Researcher: What is the target?

Modeller: A phosphopantetheine-binding protein from Streptosporangiaceae, or possibly one domain of it. The binder is an antibody Fv.

Researcher: The target sequence is: MGDGVREGVIALLRESLQIEPGDDGSQDLSERGITSFQSVVLLMALEERFGITVPDDVLMLENFLTVDRIVTLVESLRDAPGLESPRAHG

The starting antibody is: VH: EVKLEESGGGLVQPGGSMKLSCVASGIRLRRYPMSWVRQSPEKGLEWVAEIQPLLLGSATHYAASVKGRFTISRDDSKSSVYLQMNNLRPEDTGIYYCTTFIVYRGLKIYWGQGTSLTVSS VL: DIVLTQSPASLAVSLGQRATISCRASESLKDDYLSSINWFQQRPGQPPKLLIYATSKLGSGVPARFSGSGSGTDFSLNIHPMEEDDTAMYFCQQISDVPITFGGGTKLEIK

Numbering each chain sequentially, where is the site?

Modeller: It centres on the target helix from S36 to E47, which presents hydrophobic F37, V40, L43 and M44. Target S16 to Q18 lie on one side, and D56, L59, L61 and F64 on the other. The structures are computed, and each binding change comes from a model's assessment of the interface, with nothing measured.

Researcher: Take the starting design as our template, the best so far. Heavy-chain L54, in CDR-H2, packs against target L59. What does L54->Q do?

Modeller: Predicted binding is weaker, and the variant has no reliable pose. Glutamine puts a polar amide where leucine met leucine, which probably sacrifices a useful hydrophobic contact.

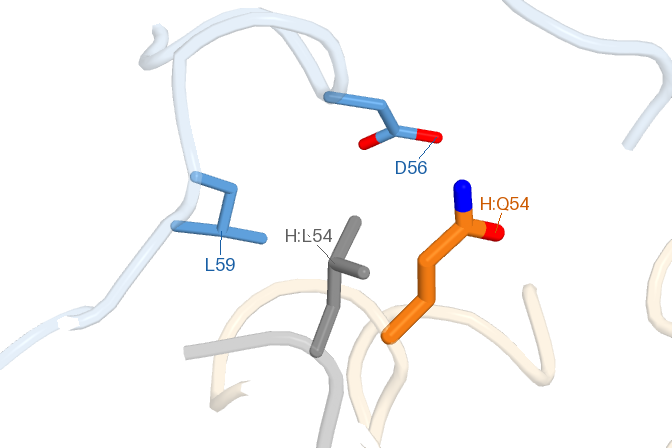
Heavy-chain L54->Q, laid onto the template's pose near target D56 and L59, with the old side chain gray, the new one orange and target residues blue. Only one of the repeated predictions is pictured each time, with dashes for its possible hydrogen bonds; the discussion ignores those that don't recur across predictions.

Researcher: Light-chain D32, in CDR-L1, only grazes target Q18. What about D32->V?

Modeller: It is predicted to be harmless, with no gain, so the template stays. Valine brushes target Q18 and Q38. The pose shifts, and heavy-chain E50 loses its hydrogen bond to target S36 while new packing forms elsewhere. The aspartate's charge appears dispensable.

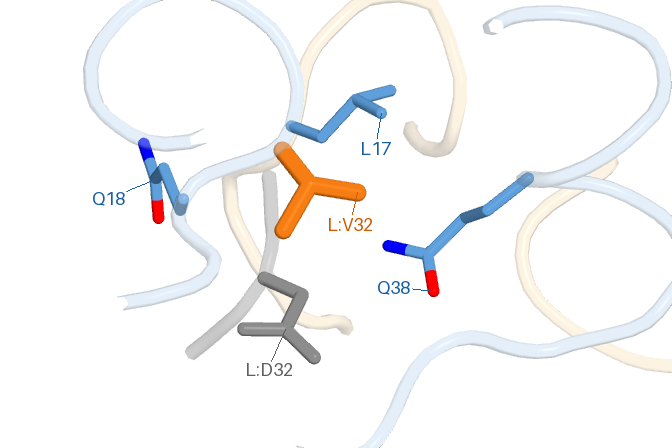
Light-chain D32->V beside target L17, Q18 and Q38.

Researcher: Next are heavy-chain R30->I, P33->K and L56->R. In CDR-H1, R30 forms a salt bridge with target D56 and P33 rests on target S36. In CDR-H2, L56 packs against target S39.

Modeller: This variant badly underperforms in silico, and no dependable pose emerges. Long, charged side chains may fit poorly where proline and leucine sat against the helix, and the salt bridge cannot form. The edits share the blame.

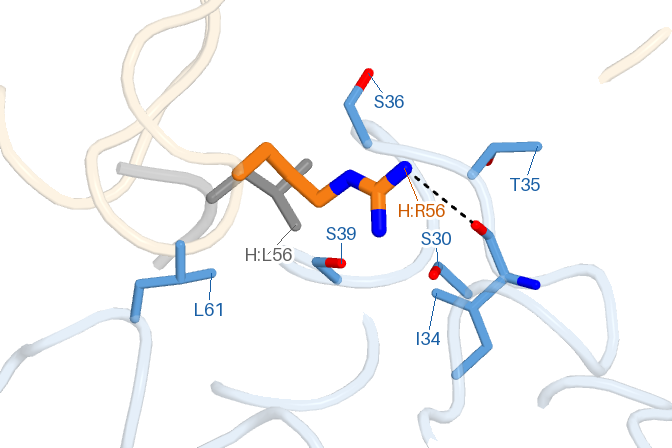
Heavy-chain L56->R near target I34, T35, S36, S39 and L61.

Researcher: How about heavy-chain L55->I, V103->Y and Y104->L? L55 touches target S39 and F64 and makes a backbone hydrogen bond with L61. In CDR-H3, V103 touches target F37 and V41, and Y104 touches M44.

Modeller: Predicted binding is about the same, and the template stands. Isoleucine keeps the backbone bond and target F64, trading S39 for L59. The new tyrosine holds target V41, and the new leucine meets E48. Several contacts with target S36 disappear, so gains and losses may cancel.

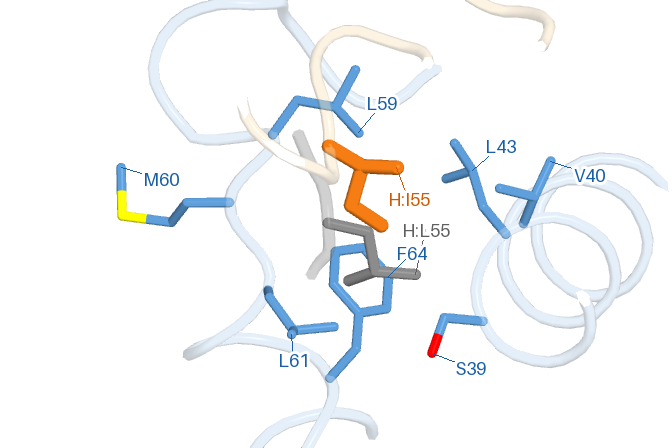
Heavy-chain L55->I among target S39, L43, L59, L61 and F64.

Researcher: Light-chain S36, in CDR-L1, has no lasting contact with the target. What happens with S36->G?

Modeller: The edit is predicted to be helpful, and this variant becomes the template. Glycine makes no steady contact either, but its neighbours do. Light-chain D31 gains a backbone hydrogen bond to target Q18, and light-chain Y33 packs against target S16 and V41, while heavy-chain V103 releases V41. Glycine allows backbone angles that serine disfavors, so it may let the loop settle against the target.

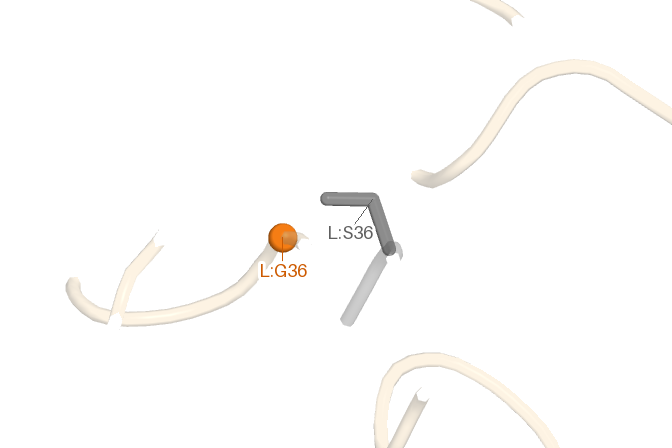
Light-chain S36->G, with no target residue near enough to draw.

Researcher: Now light-chain D32->E, Y33->R and I95->N. In this template D32 hydrogen-bonds to target Q38, Y33 lies against target S16 and V41, and I95, in CDR-L3, packs against target F37.

Modeller: Together they make little difference in silico and are not kept. Arginine hydrogen-bonds to target S16, while glutamate only skims Q18 and Q38, and asparagine skims F37. Heavy-chain R30 and R31 lose their salt bridges to target D56, and heavy-chain L55 loses its backbone bond. The contacts don't explain why these losses cost so little.

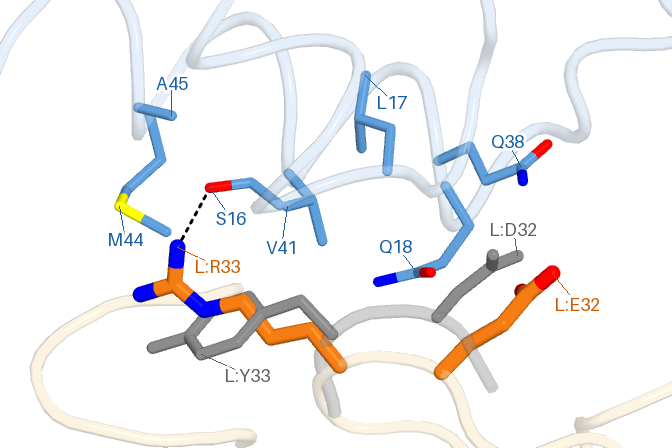
Light-chain Y33->R and D32->E near target S16, Q18, Q38 and V41.

Researcher: Consider heavy-chain Q52->R and G57->N, both in CDR-H2, with light-chain D32->Y. Q52 just reaches target S36, G57 has no steady partner, and D32 has that bond to target Q38.

Modeller: The variant outperforms the template in silico, and all three edits carry forward. Arginine hydrogen-bonds to target S36, asparagine packs against L61, and tyrosine lies across L17, F37 and Q38. An aromatic ring plausibly covers that partly hydrophobic patch better than aspartate, though no edit can be credited alone.

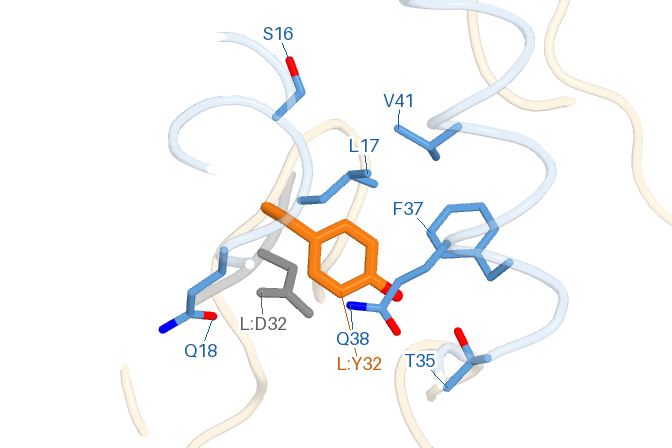
Light-chain D32->Y beside target L17, F37 and Q38.

Researcher: What of heavy-chain R30->H, L54->W and N57->I? R30 now only brushes target D56, L54 sits against target L59, and N57 against target L61.

Modeller: Predicted binding is much weaker. Histidine bonds to the backbone of target L59, tryptophan touches L43, L59, M60 and F64, and isoleucine moves to S30. However, heavy-chain R52 loses its bond to target S36, and heavy-chain L56 leaves target S39. The bulky ring may displace CDR-H2. Touching more residues need not mean a better fit.

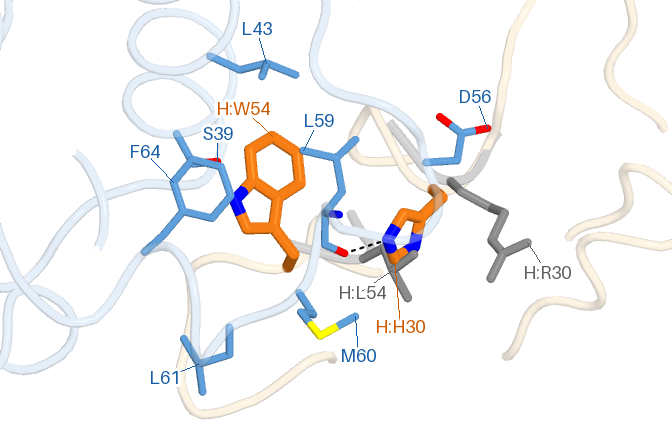
Heavy-chain L54->W and R30->H near target L43, D56, L59, M60 and F64.

Researcher: Next come heavy-chain V103->F and L107->V, both in CDR-H3, with light-chain Y33->F. V103 now packs against target V40 and M44, and L107 against F37. Y33 touches target S16, V41 and M44, with a backbone bond to S16.

Modeller: The combination is predicted to be harmful. Heavy-chain F103 swaps target V40 for V41, and V107 keeps F37. Light-chain F33 keeps its backbone bond but loses target M44, and light-chain V98 lets go of target T35. The changed shapes may fit the helix less snugly, but the cause isn't isolated.

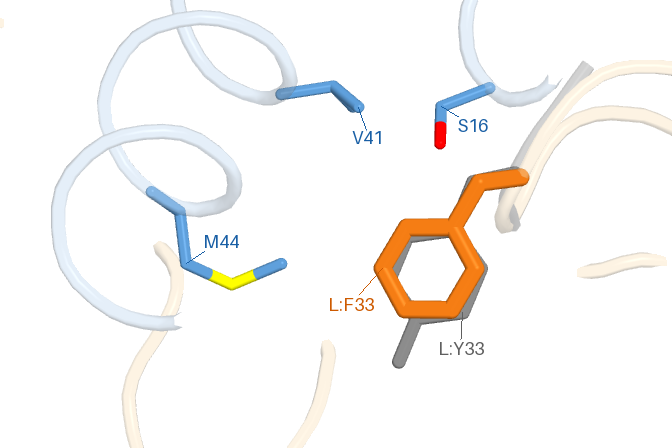
Light-chain Y33->F beside target S16, V41 and M44.

Researcher: Heavy-chain L56 rests against target S39. What does L56->F do alone?

Modeller: It underperforms by a wide margin in silico, with no trustworthy pose. Both side chains are hydrophobic, so size or shape is the likelier problem. A rigid ring may not fit where leucine does.

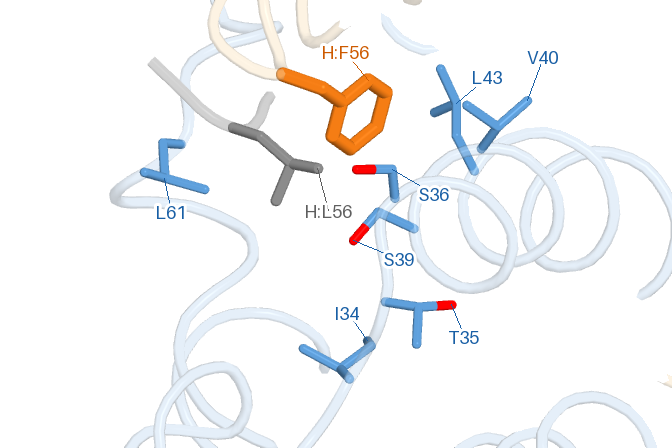
Heavy-chain L56->F near target I34, S36, S39 and L61.

Researcher: And heavy-chain L55->R and N57->T, with light-chain Y32->V? L55 packs against target F64, N57 against L61, and Y32 against L17, F37 and Q38.

Modeller: Predicted binding is far weaker, and the model cannot place the antibody with confidence. Arginine brings charge to a hydrophobic patch, while valine offers much less surface than tyrosine. Either could matter, as could the threonine.

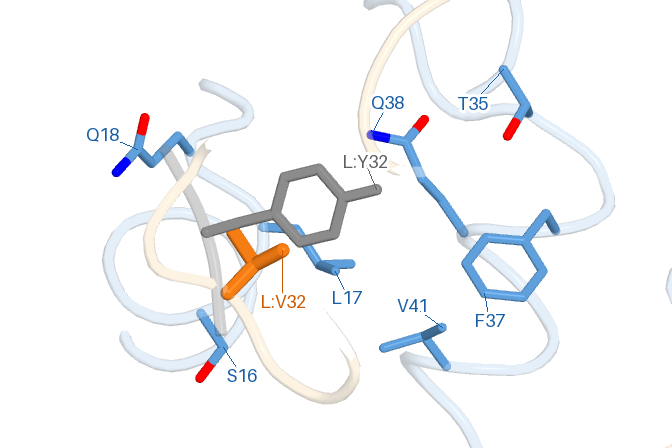
Light-chain Y32->V near target L17, F37 and Q38.

Researcher: Heavy-chain R31, in CDR-H1, forms salt bridges with target E47 and D56, bonds to the backbone of V54 and packs against L59. What about R31->N?

Modeller: That single edit is predicted to be very harmful. Asparagine retains only the packing against target L59. Being short and neutral, it cannot replace arginine's reach or charge, which suggests that this acidic edge of the site needs a long, positive partner.

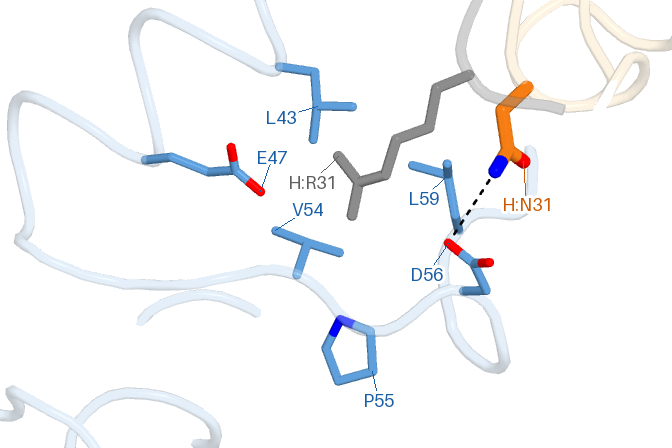
Heavy-chain R31->N near target E47, V54, D56 and L59.

Researcher: Heavy-chain P53, in CDR-H2, lightly touches target S36 and S39. How does P53->N fare?

Modeller: Predicted binding is stronger, making this the new template. Asparagine hydrogen-bonds to target S39, which proline's side chain cannot do, and heavy-chain R31 and L55 gain packing against target L43. The new bond and a freer backbone probably both contribute. Heavy-chain R52 loses its bond to target S36. R31 gives up target V54 and D56 but keeps E47, hinting that E47 is its more important partner.

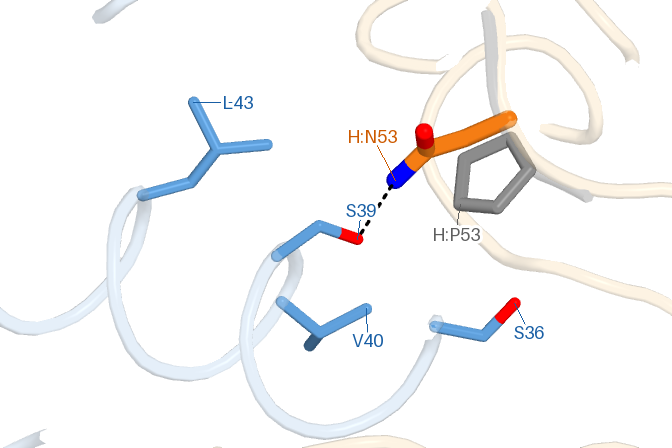
Heavy-chain P53->N beside target S36, S39, V40 and L43.

Researcher: Now heavy-chain R28->M and F101->P, with light-chain D31->H. R28, in CDR-H1, bonds to the backbone of target V54 and pairs with D56. F101, in CDR-H3, packs against target F37 and V40. D31 has its backbone bond to target Q18.

Modeller: The variant underperforms severely in silico. Methionine only grazes target D56, proline keeps F37 but loses V40, and histidine scarcely reaches Q18. Each edit weakens a different part of the interface, and new bonds from heavy-chain R31 and R52 apparently cannot compensate.

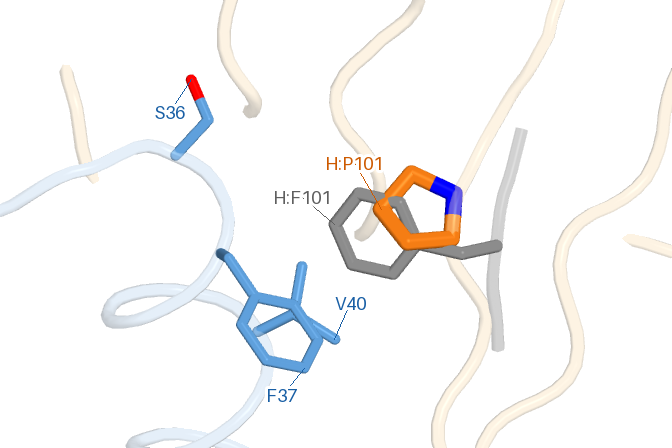
Heavy-chain F101->P near target S36, F37 and V40.

Researcher: With heavy-chain N53 in place, L56 still packs against target S39. What does L56->F do on this template?

Modeller: Predicted binding is again much weaker. This time there is a pose, with the ring against target S30, I34 and S39, while heavy-chain R30 loses target D56. Those contacts don't account for so large a drop, but results on both templates suggest that the position prefers leucine's shape.

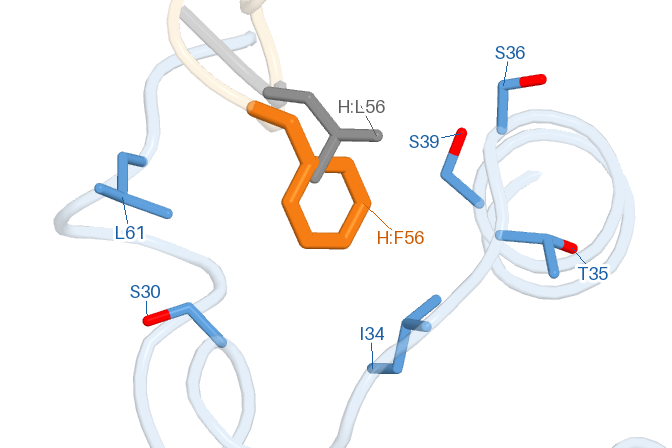
Heavy-chain L56->F near target S30, I34 and S39.

Researcher: What about heavy-chain R28->F, L54->D and L55->G? R28 holds target V54 and D56, L54 packs against L59, and L55 against L43 and F64.

Modeller: These edits are predicted to be highly harmful together, leaving no credible pose. They remove a positive charge beside target D56, add a negative one nearby and strip away both leucines. That probably undermines charge pairing and hydrophobic packing at once.

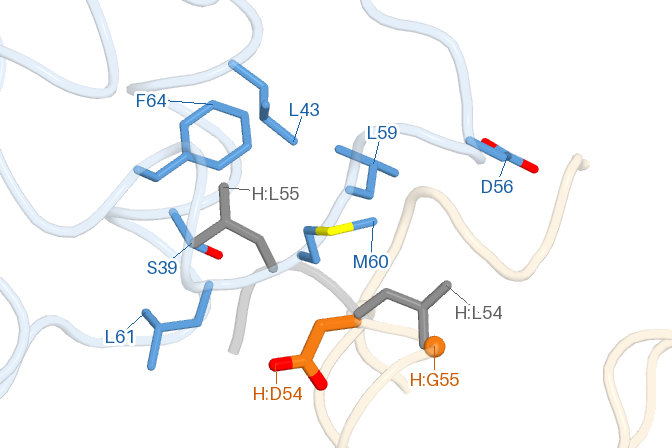
Heavy-chain L55->G and L54->D, laid onto the template's pose near target L43, D56, L59 and F64.

Researcher: Which design is best overall?

Modeller: The one carrying light-chain S36->G and D32->Y, plus heavy-chain Q52->R, G57->N and P53->N. Its predicted binding is far stronger than the starting design's, though confidence in the interface is only moderate.

Its sequence is: VH: EVKLEESGGGLVQPGGSMKLSCVASGIRLRRYPMSWVRQSPEKGLEWVAEIRNLLLNSATHYAASVKGRFTISRDDSKSSVYLQMNNLRPEDTGIYYCTTFIVYRGLKIYWGQGTSLTVSS VL: DIVLTQSPASLAVSLGQRATISCRASESLKDYYLSGINWFQQRPGQPPKLLIYATSKLGSGVPARFSGSGSGTDFSLNIHPMEEDDTAMYFCQQISDVPITFGGGTKLEIK

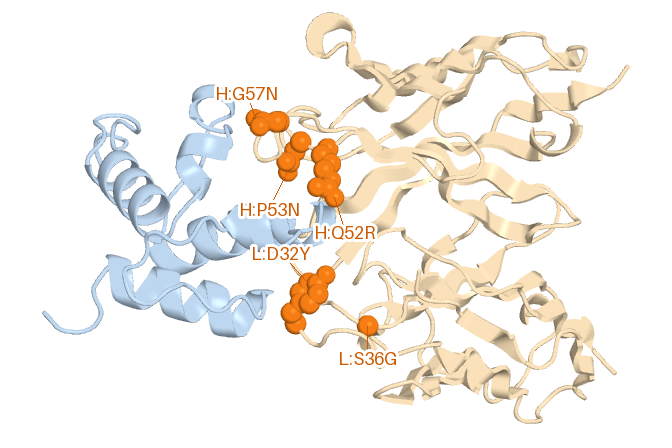
The final complex, with the target pale blue, the binder pale orange and side chains that differ from the start as orange spheres.

Researcher: So what does this target want from a binder?

Modeller: The predictions favor a long, positive side chain at heavy-chain R31, facing target E47. They also favor leucine-sized hydrophobic residues at heavy-chain L54, L55 and L56, against target L59, L43, F64 and S39, and a hydrogen-bonding residue at heavy-chain N53 for target S39. Glycine at light-chain position 36 seems to help CDR-L1 settle.

With evidence only from combined edits, they favor heavy-chain R28 beside target D56, R52 near the backbone of target I34, and N57 against target L61. The same caution applies to covering target F37, V40 and M44 with heavy-chain F101, V103 and L107 and light-chain Y32 and Y33.

They disfavor shortening and neutralizing heavy-chain R31, a polar residue at heavy-chain position 54, a ring at 56 and, less certainly, charge anywhere in that run of leucines.